# A minibinder for a ferric uptake regulator family protein

The target is a ferric uptake regulator family protein from Aquisphaera giovannonii.

Target sequence: MPMFENELGKFRVLLALEGYRLTSIQGAVAQVAFAFPPPVSPRAVQSHLVRHFGMAVSLATICRTLARLRDWELIRLSPGPENDP

Starting binder: MRRRRRRRRSSLSLSERIAIARALLRKLRRAKPAAIRRLRRVRARGGGGEIAERILQIIANLANIINFLEELIAEDEEELEE

The predicted pose of the binder on its target:
Amino acid sequence: MPMFENELGKFRVLLALEGYRLTSIQGAVAQVAFAFPPPVSPRAVQSHLVRHFGMAVSLATICRTLARLRDWELIRLSPGPENDP
Amino acid sequence: MRRRRRRRRSSLSLSERIAIARALLRKLRRAKPAAIRRLRRVRARGGGGEIAERILQIIANLANIINFLEELIAEDEEELEE
Repeated sequence: MPMFENELGKFRVLLALEGYRLTSIQGAVAQVAFAFPPPVSPRAVQSHLVRHFGMAVSLATICRTLARLRDWELIRLSPGPENDP
Repeated sequence: MRRRRRRRRSSLSLSERIAIARALLRKLRRAKPAAIRRLRRVRARGGGGEIAERILQIIANLANIINFLEELIAEDEEELEE
């Protein structure tokens, strides 16, 4: 089953409309983020990327990607009702 | 969460953004009928189960992305008229 194709498709569209291409790194970060229950920890995402994708991605890159996903309402970062701080 | 929209942080003009969105929309609008035709072929061969269900999910995902993109275009076109 394709996992999170709807969310990844939206991310790709939104990036394209900003003039960016969805890189393999951003795609992998997003897929991991979509799979995690809140709270989505950047360090947990980093560890998962190494384990399952064989990718060493800086925390800075992960945090920027997660912030973009949150701002576009594709994920939640906080536990429980993340959209209601 | 309030309706705070994602913000355009790009150097692209609103017109360029709309043009990109419409090009993407055209591609998606071609892909959806192609997936429907593939589904029909699989079912005609007595295929069911997992393959047909996967194609159904692809079709549903395409429909959702098309709707999403149509909404983004409508928002951008409204802003451009301002």

All structures and binding outcomes here are computed, and experiments might show something different.

## 1. R54A and N61H

In the binder's second helix, R54 grazes target M1, while N61 rests against target E5 and N6 and hydrogen-bonds to the N6 backbone. The variant is predicted to perform far worse than the starting design, the first incumbent. No reliable pose emerges. Histidine may fail to reproduce the amide's hydrogen bond, although either swap could be responsible.

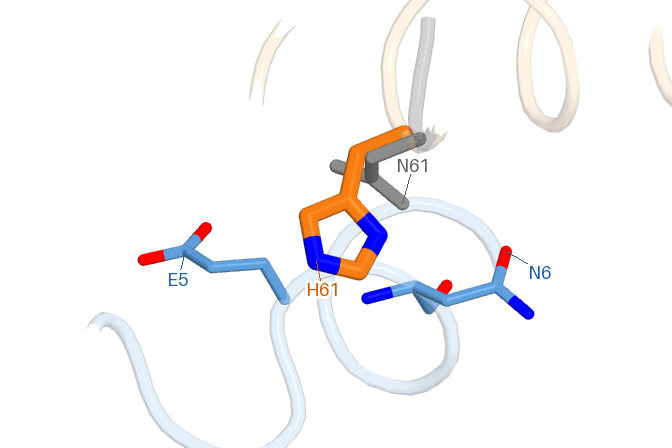
N61H overlaid on the earlier pose by target E5 and N6, with the old side chain gray, the new orange and target residues blue. In every panel, a dashed line is a polar contact in that particular model; the description keeps to bonds found in a majority of the models.

## 2. M1Q and F68E

Binder M1 has no lasting contact; F68, in the second helix, lies against target K10 and L14. Adding these swaps is expected to make binding much weaker. The complex becomes uncertain, plausibly because a carboxylate suits that hydrocarbon surface poorly.

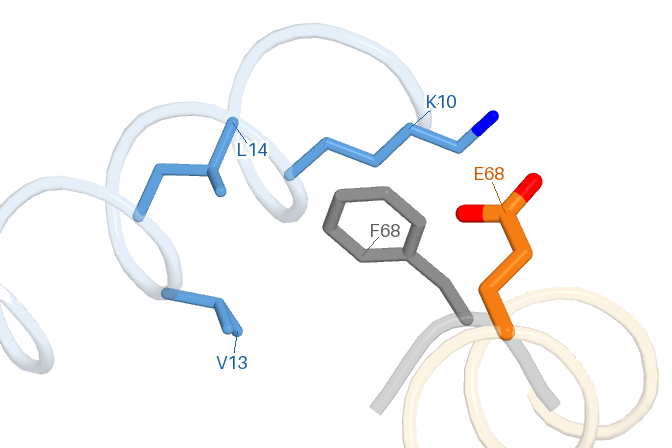
F68E overlaid near target K10, V13 and L14.

## 3. N61K

Binder N61, the partner of target E5 and N6, now changes alone. Lysine severely impairs predicted binding and leaves no dependable pose. A compact amide bonded to the backbone seems more useful here than a positive charge near E5.

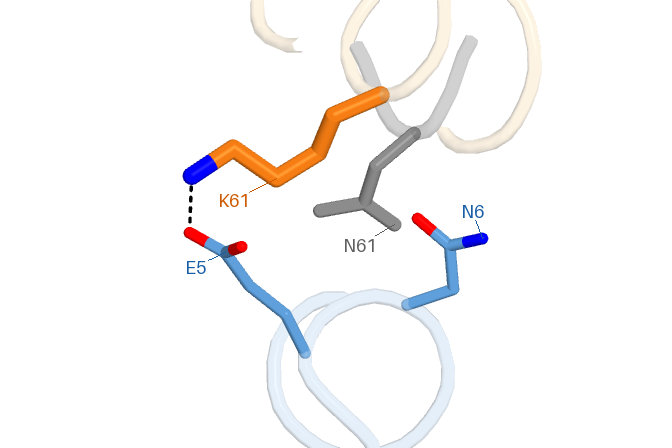
N61K beside target E5 and N6.

## 4. R7K and F68M

Binder R7 has no regular partner, whereas F68 covers target K10 and L14. The predicted call is greatly reduced binding, with placement unresolved. Methionine is nonpolar but flexible, so the site may need a broad, rigid ring, though R7K could contribute.

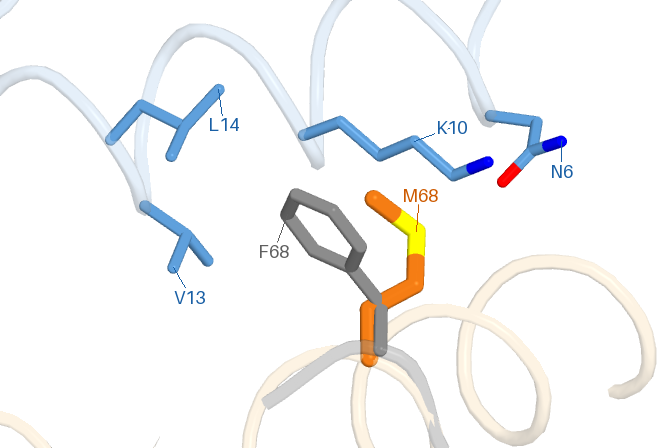
F68M overlaid near target N6, K10, V13 and L14.

## 5. R9L, L12E and R54L

In the binder's opening loop, R9 brushes target E18 and Y20, and L12 leans on target E18 and G19; binder R54 skims target M1. The computed call is that binding is sharply down. No convincing pose results. Repulsion between the new glutamate and target E18 is one possible cause.

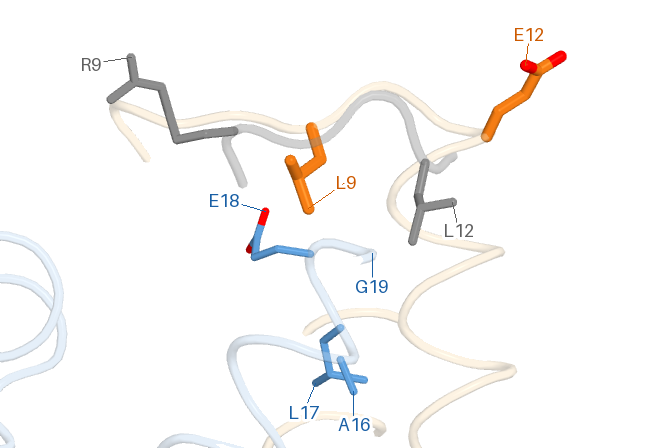
L12E and R9L overlaid near target A16, L17, E18 and G19.

## 6. E16R

E16, in the binder's first helix, makes no persistent target contact. For E16R, predicted binding is higher, and the variant becomes the incumbent. Arginine finds no partner either, while binder S10 loses its packing against target E18, and binder L12 against target E18 and G19. These contacts do not explain the gain; longer-range attraction to acidic target residues might.

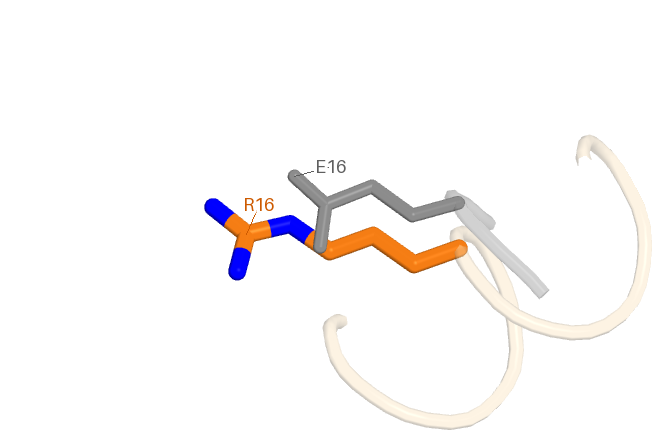
E16R, with no target residue close enough to draw.

## 7. F68I

The incumbent's F68 spans target K10, V13 and L14. The F68I variant performs far worse in prediction and has no trustworthy pose. This lone swap suggests that a shorter, branched hydrocarbon cannot cover the patch as the ring does.

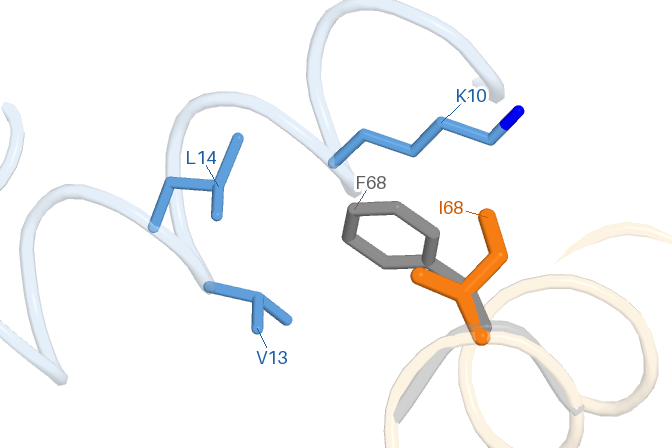
F68I overlaid near target K10, V13 and L14.

## 8. R9Y, R29S and K32S

Binder R9 now forms a salt bridge with target E18; R29 and K32, in the first helix, have no stable contacts. Adding these swaps is predicted to make binding much weaker. The binder's placement is uncertain. Losing the bridge, positive charge or helix stability could each matter.

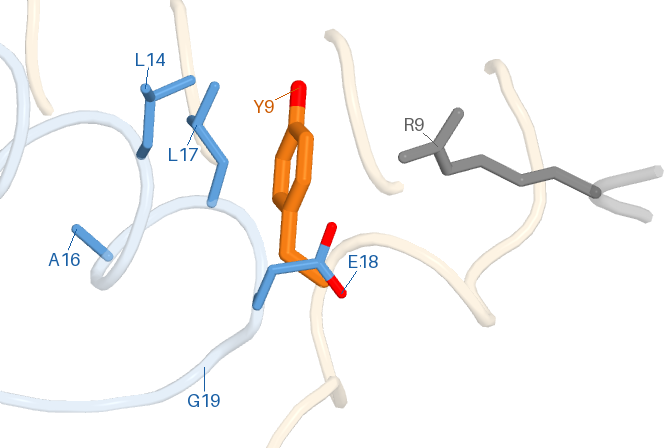
R9Y overlaid near target L14, A16, L17, E18 and G19.

## 9. A21G and A35L

In the binder's first helix, A21 just reaches target L17, and A35 has no consistent partner. Together the swaps greatly improve modelled binding, and both are kept. G21 still only grazes L17, and L35 gains no contact. However, binder L69 now meets target V13 and L17, and binder L72 meets L17. Removing a methyl group may let the second helix settle closer, but the effect of A35L cannot be separated.

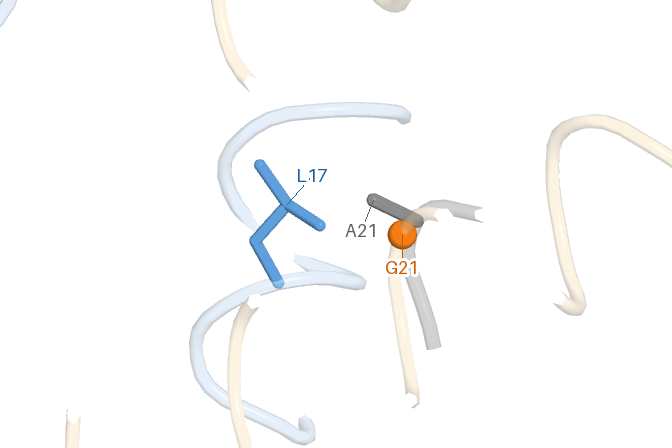
A21G beside target L17.

## 10. R9Y, A52I and L72I

Binder R9 pairs with target E18, binder A52 has no lasting contact, and binder L72 touches target L17. The predicted call is enhanced binding, and all three swaps enter the incumbent.

Y9 hydrogen-bonds to target E18 through its backbone, nestles against target R68, D71 and W72, and hydrogen-bonds to D71. Binder I72 reaches target L14 as well as L17, while I52 stays unengaged. Binder R6 now contacts target L14, and binder R7 gains a salt bridge to target D71 and a backbone hydrogen bond to target W72. The wider loop interface plausibly helps, although R9Y also appeared in the unfavorable variant 8 and cannot take sole credit.

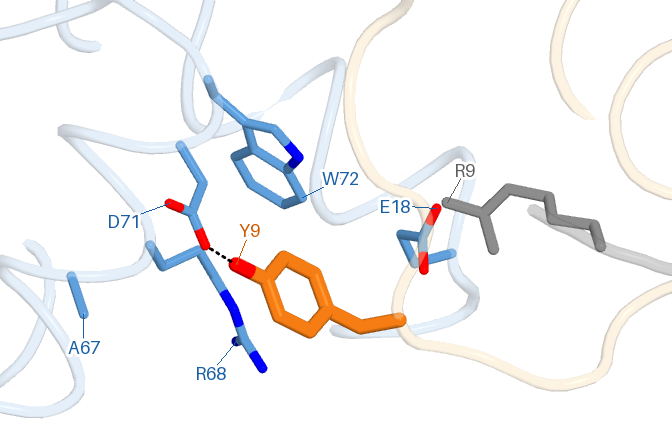
R9Y by target E18, A67, R68, D71 and W72, with the old binder overlaid on the new pose.

## 11. R6T, R7K and G21A

Binder R6 lies against target L14 and W72, binder R7 holds target D71 and W72, and binder G21 skims target L17. By the computed call, binding is steeply down. No clear pose remains. The loop may need its arginines, or the restored methyl may crowd the interface.

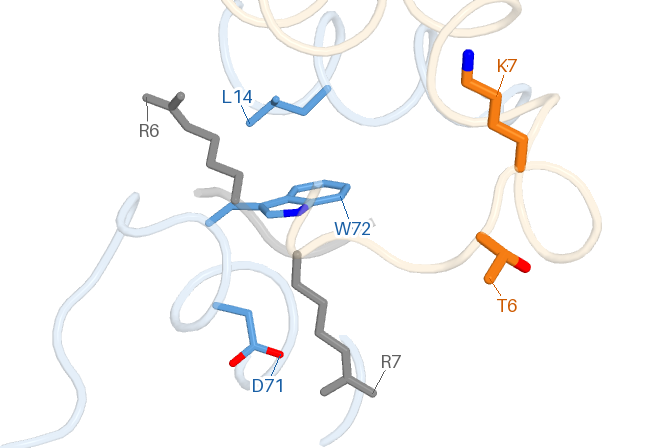
R7K and R6T overlaid near target L14, D71 and W72.

## 12. L69I and I72L

Binder L69 contacts target V13 and L17, and binder I72 contacts target L14 and L17. For this pair, predicted binding is far lower, with no credible pose. Only branching changes, which suggests that shape matters at one or both positions.

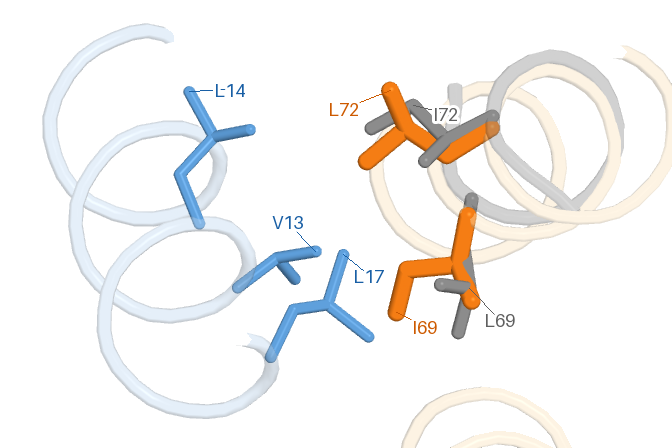
L69I and I72L overlaid near target V13, L14 and L17.

## 13. S10D

Binder S10 sits against target E18 and Y20, hydrogen-bonding to both the backbone and side chain of E18. The variant is predicted to perform far worse than the incumbent. It cannot be placed reliably, probably because aspartate replaces a hydroxyl donor with a negative charge beside a glutamate.

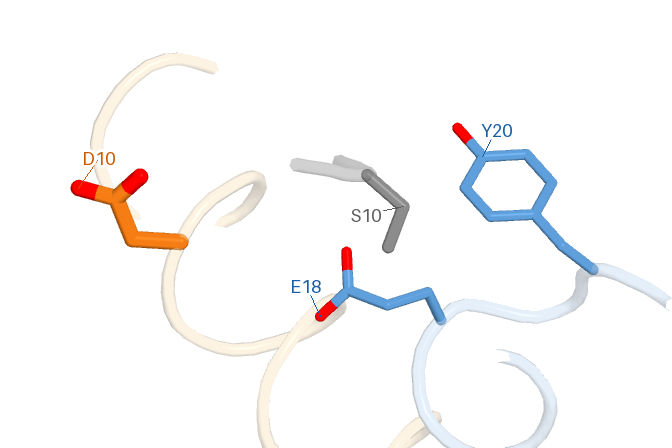
S10D overlaid near target E18 and Y20.

## 14. R8Y

Binder R8 only brushes target E18. Adding R8Y is expected to make binding weaker. Tyrosine finds no steady partner and the pose moves, separating binder R6 from target L14 and breaking binder R7's bonds to target D71 and W72. A residue with little contact may still help position its neighbors.

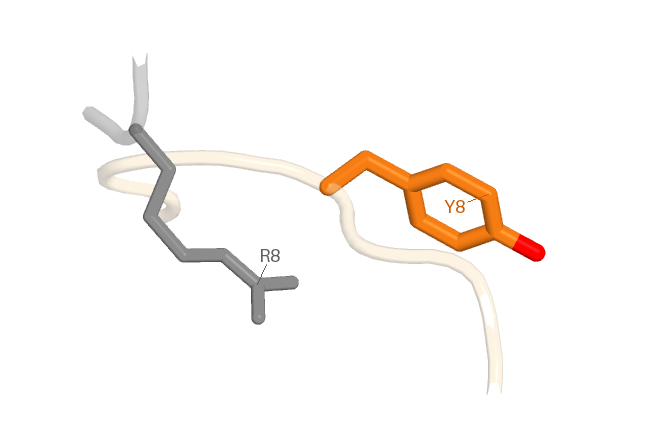
R8Y, with the old binder overlaid on the new pose and no target residue within drawing range.

## 15. S10V and R54M

Binder S10 hydrogen-bonds to target E18, and binder R54 now forms a salt bridge with target E5. When introduced together, the swaps strongly impair predicted binding. Neither replacement holds a contact, the binder shifts, and the same R6 and R7 interactions disappear. Nonpolar side chains cannot make the original polar bonds, which likely explains the loss.

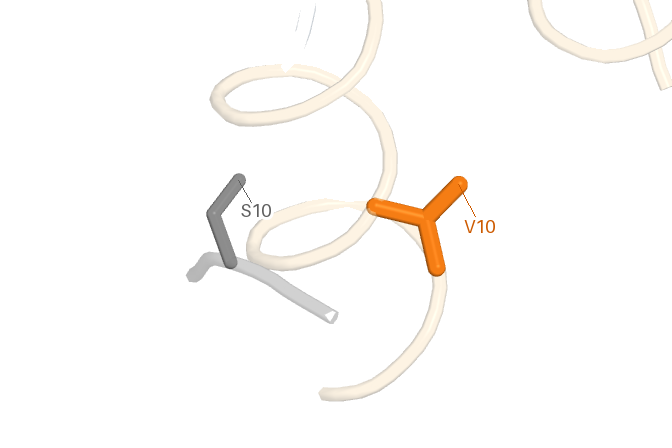
S10V, with the old binder overlaid on the new pose and no target residue near enough to show.

## 16. I20T and F68D

Binder I20 rests on target L17, and binder F68 on target K10, V13 and L14. The predicted call is heavily reduced binding, without a settled pose. Both swaps bring polar groups to nonpolar contacts, where shedding water is presumably costly.

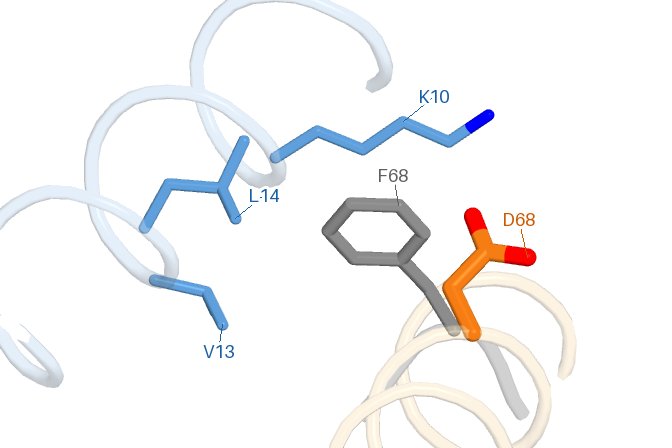
F68D overlaid near target K10, V13 and L14.

## 17. I65Y

I65, in the binder's second helix, fits against target N6, G9 and K10. The call for I65Y is that modelled binding falls sharply. Tyrosine keeps N6 and G9 and hydrogen-bonds to the target E5 backbone, but loses K10. Binder N61 also gives up its E5 packing and its bond to the N6 backbone. The larger ring apparently gains its bond at a neighbor's expense.

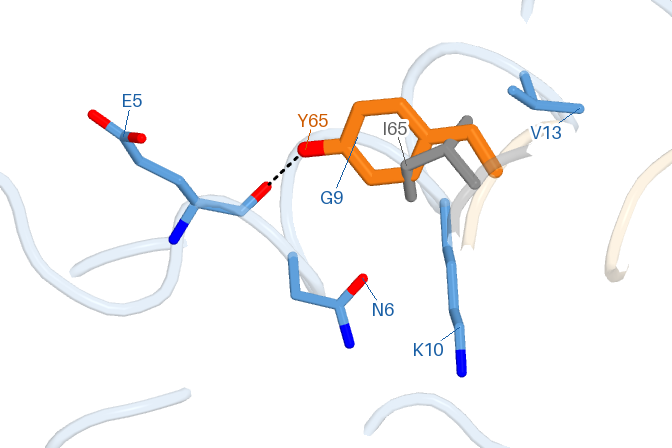
I65Y beside target E5, N6, G9, K10 and V13.

## 18. G21T

Binder G21 lightly touches target L17. For G21T, computed binding is much lower, and the pose is undetermined. A branched side chain probably obstructs close packing around L17.

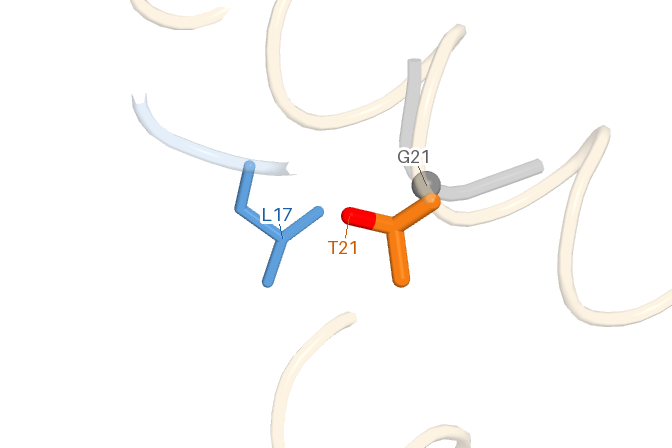
G21T overlaid near target L17.

## 19. R6E and Y9L

Binder R6 contacts target L14 and W72, while binder Y9 engages target E18, R68, D71 and W72. The variant is predicted to perform worse than the incumbent. Neither new residue keeps a partner. In the altered pose, binder R7 loses its bonds to target D71 and W72, and binder S10 its backbone bond to target E18. The loop's contacts seem to depend on one another.

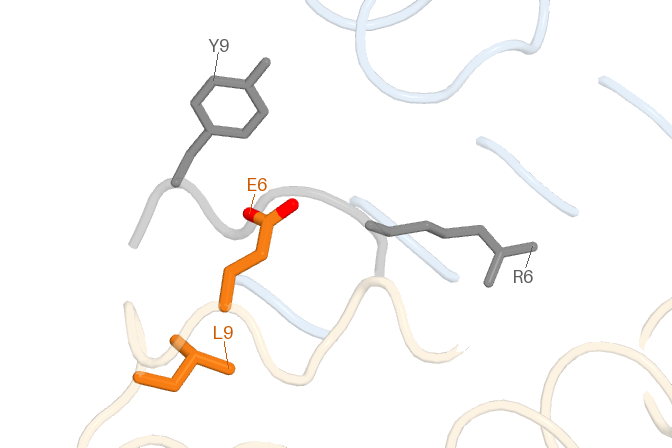
Y9L and R6E, with the old binder overlaid on the new pose and no target residue close enough to draw.

## What the target favors

Variant 10 is best overall, carrying R9Y, E16R, A21G, A35L, A52I and L72I. It is predicted to bind far better than the start, with a confidently modelled interface.

Final binder: MRRRRRRRYSSLSLSRRIAIGRALLRKLRRAKPALIRRLRRVRARGGGGEIIERILQIIANLANIINFLEEIIAEDEEELEE

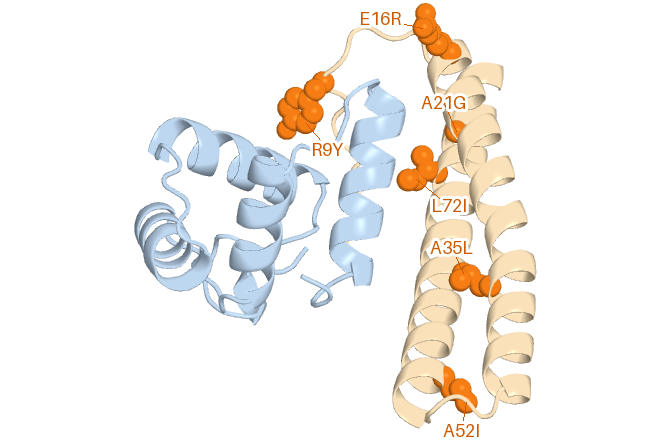
The final complex, with the target pale blue, the binder pale orange and side chains that differ from the start as orange spheres.

The predictions favor closely fitted nonpolar side chains around target V13, L14 and L17: the binder's aromatic F68, supported by I20, L24, L69 and I72, with glycine at 21 apparently leaving room. Near target E5 and N6, they favor the binder's compact amide N61 and moderately sized I65, with R54 supplying a salt bridge. In the binder's loop, S10 offers a hydroxyl to target E18, which also pairs with binder R17, while binder R6, R7 and Y9 extend the interface to target D71 and W72.

On the binder, the predictions argue against acid at 10 or 68, loss of the ring at 68, lysine at 61, added bulk at 21 or 65, and treating leucine and isoleucine as interchangeable at 69 and 72.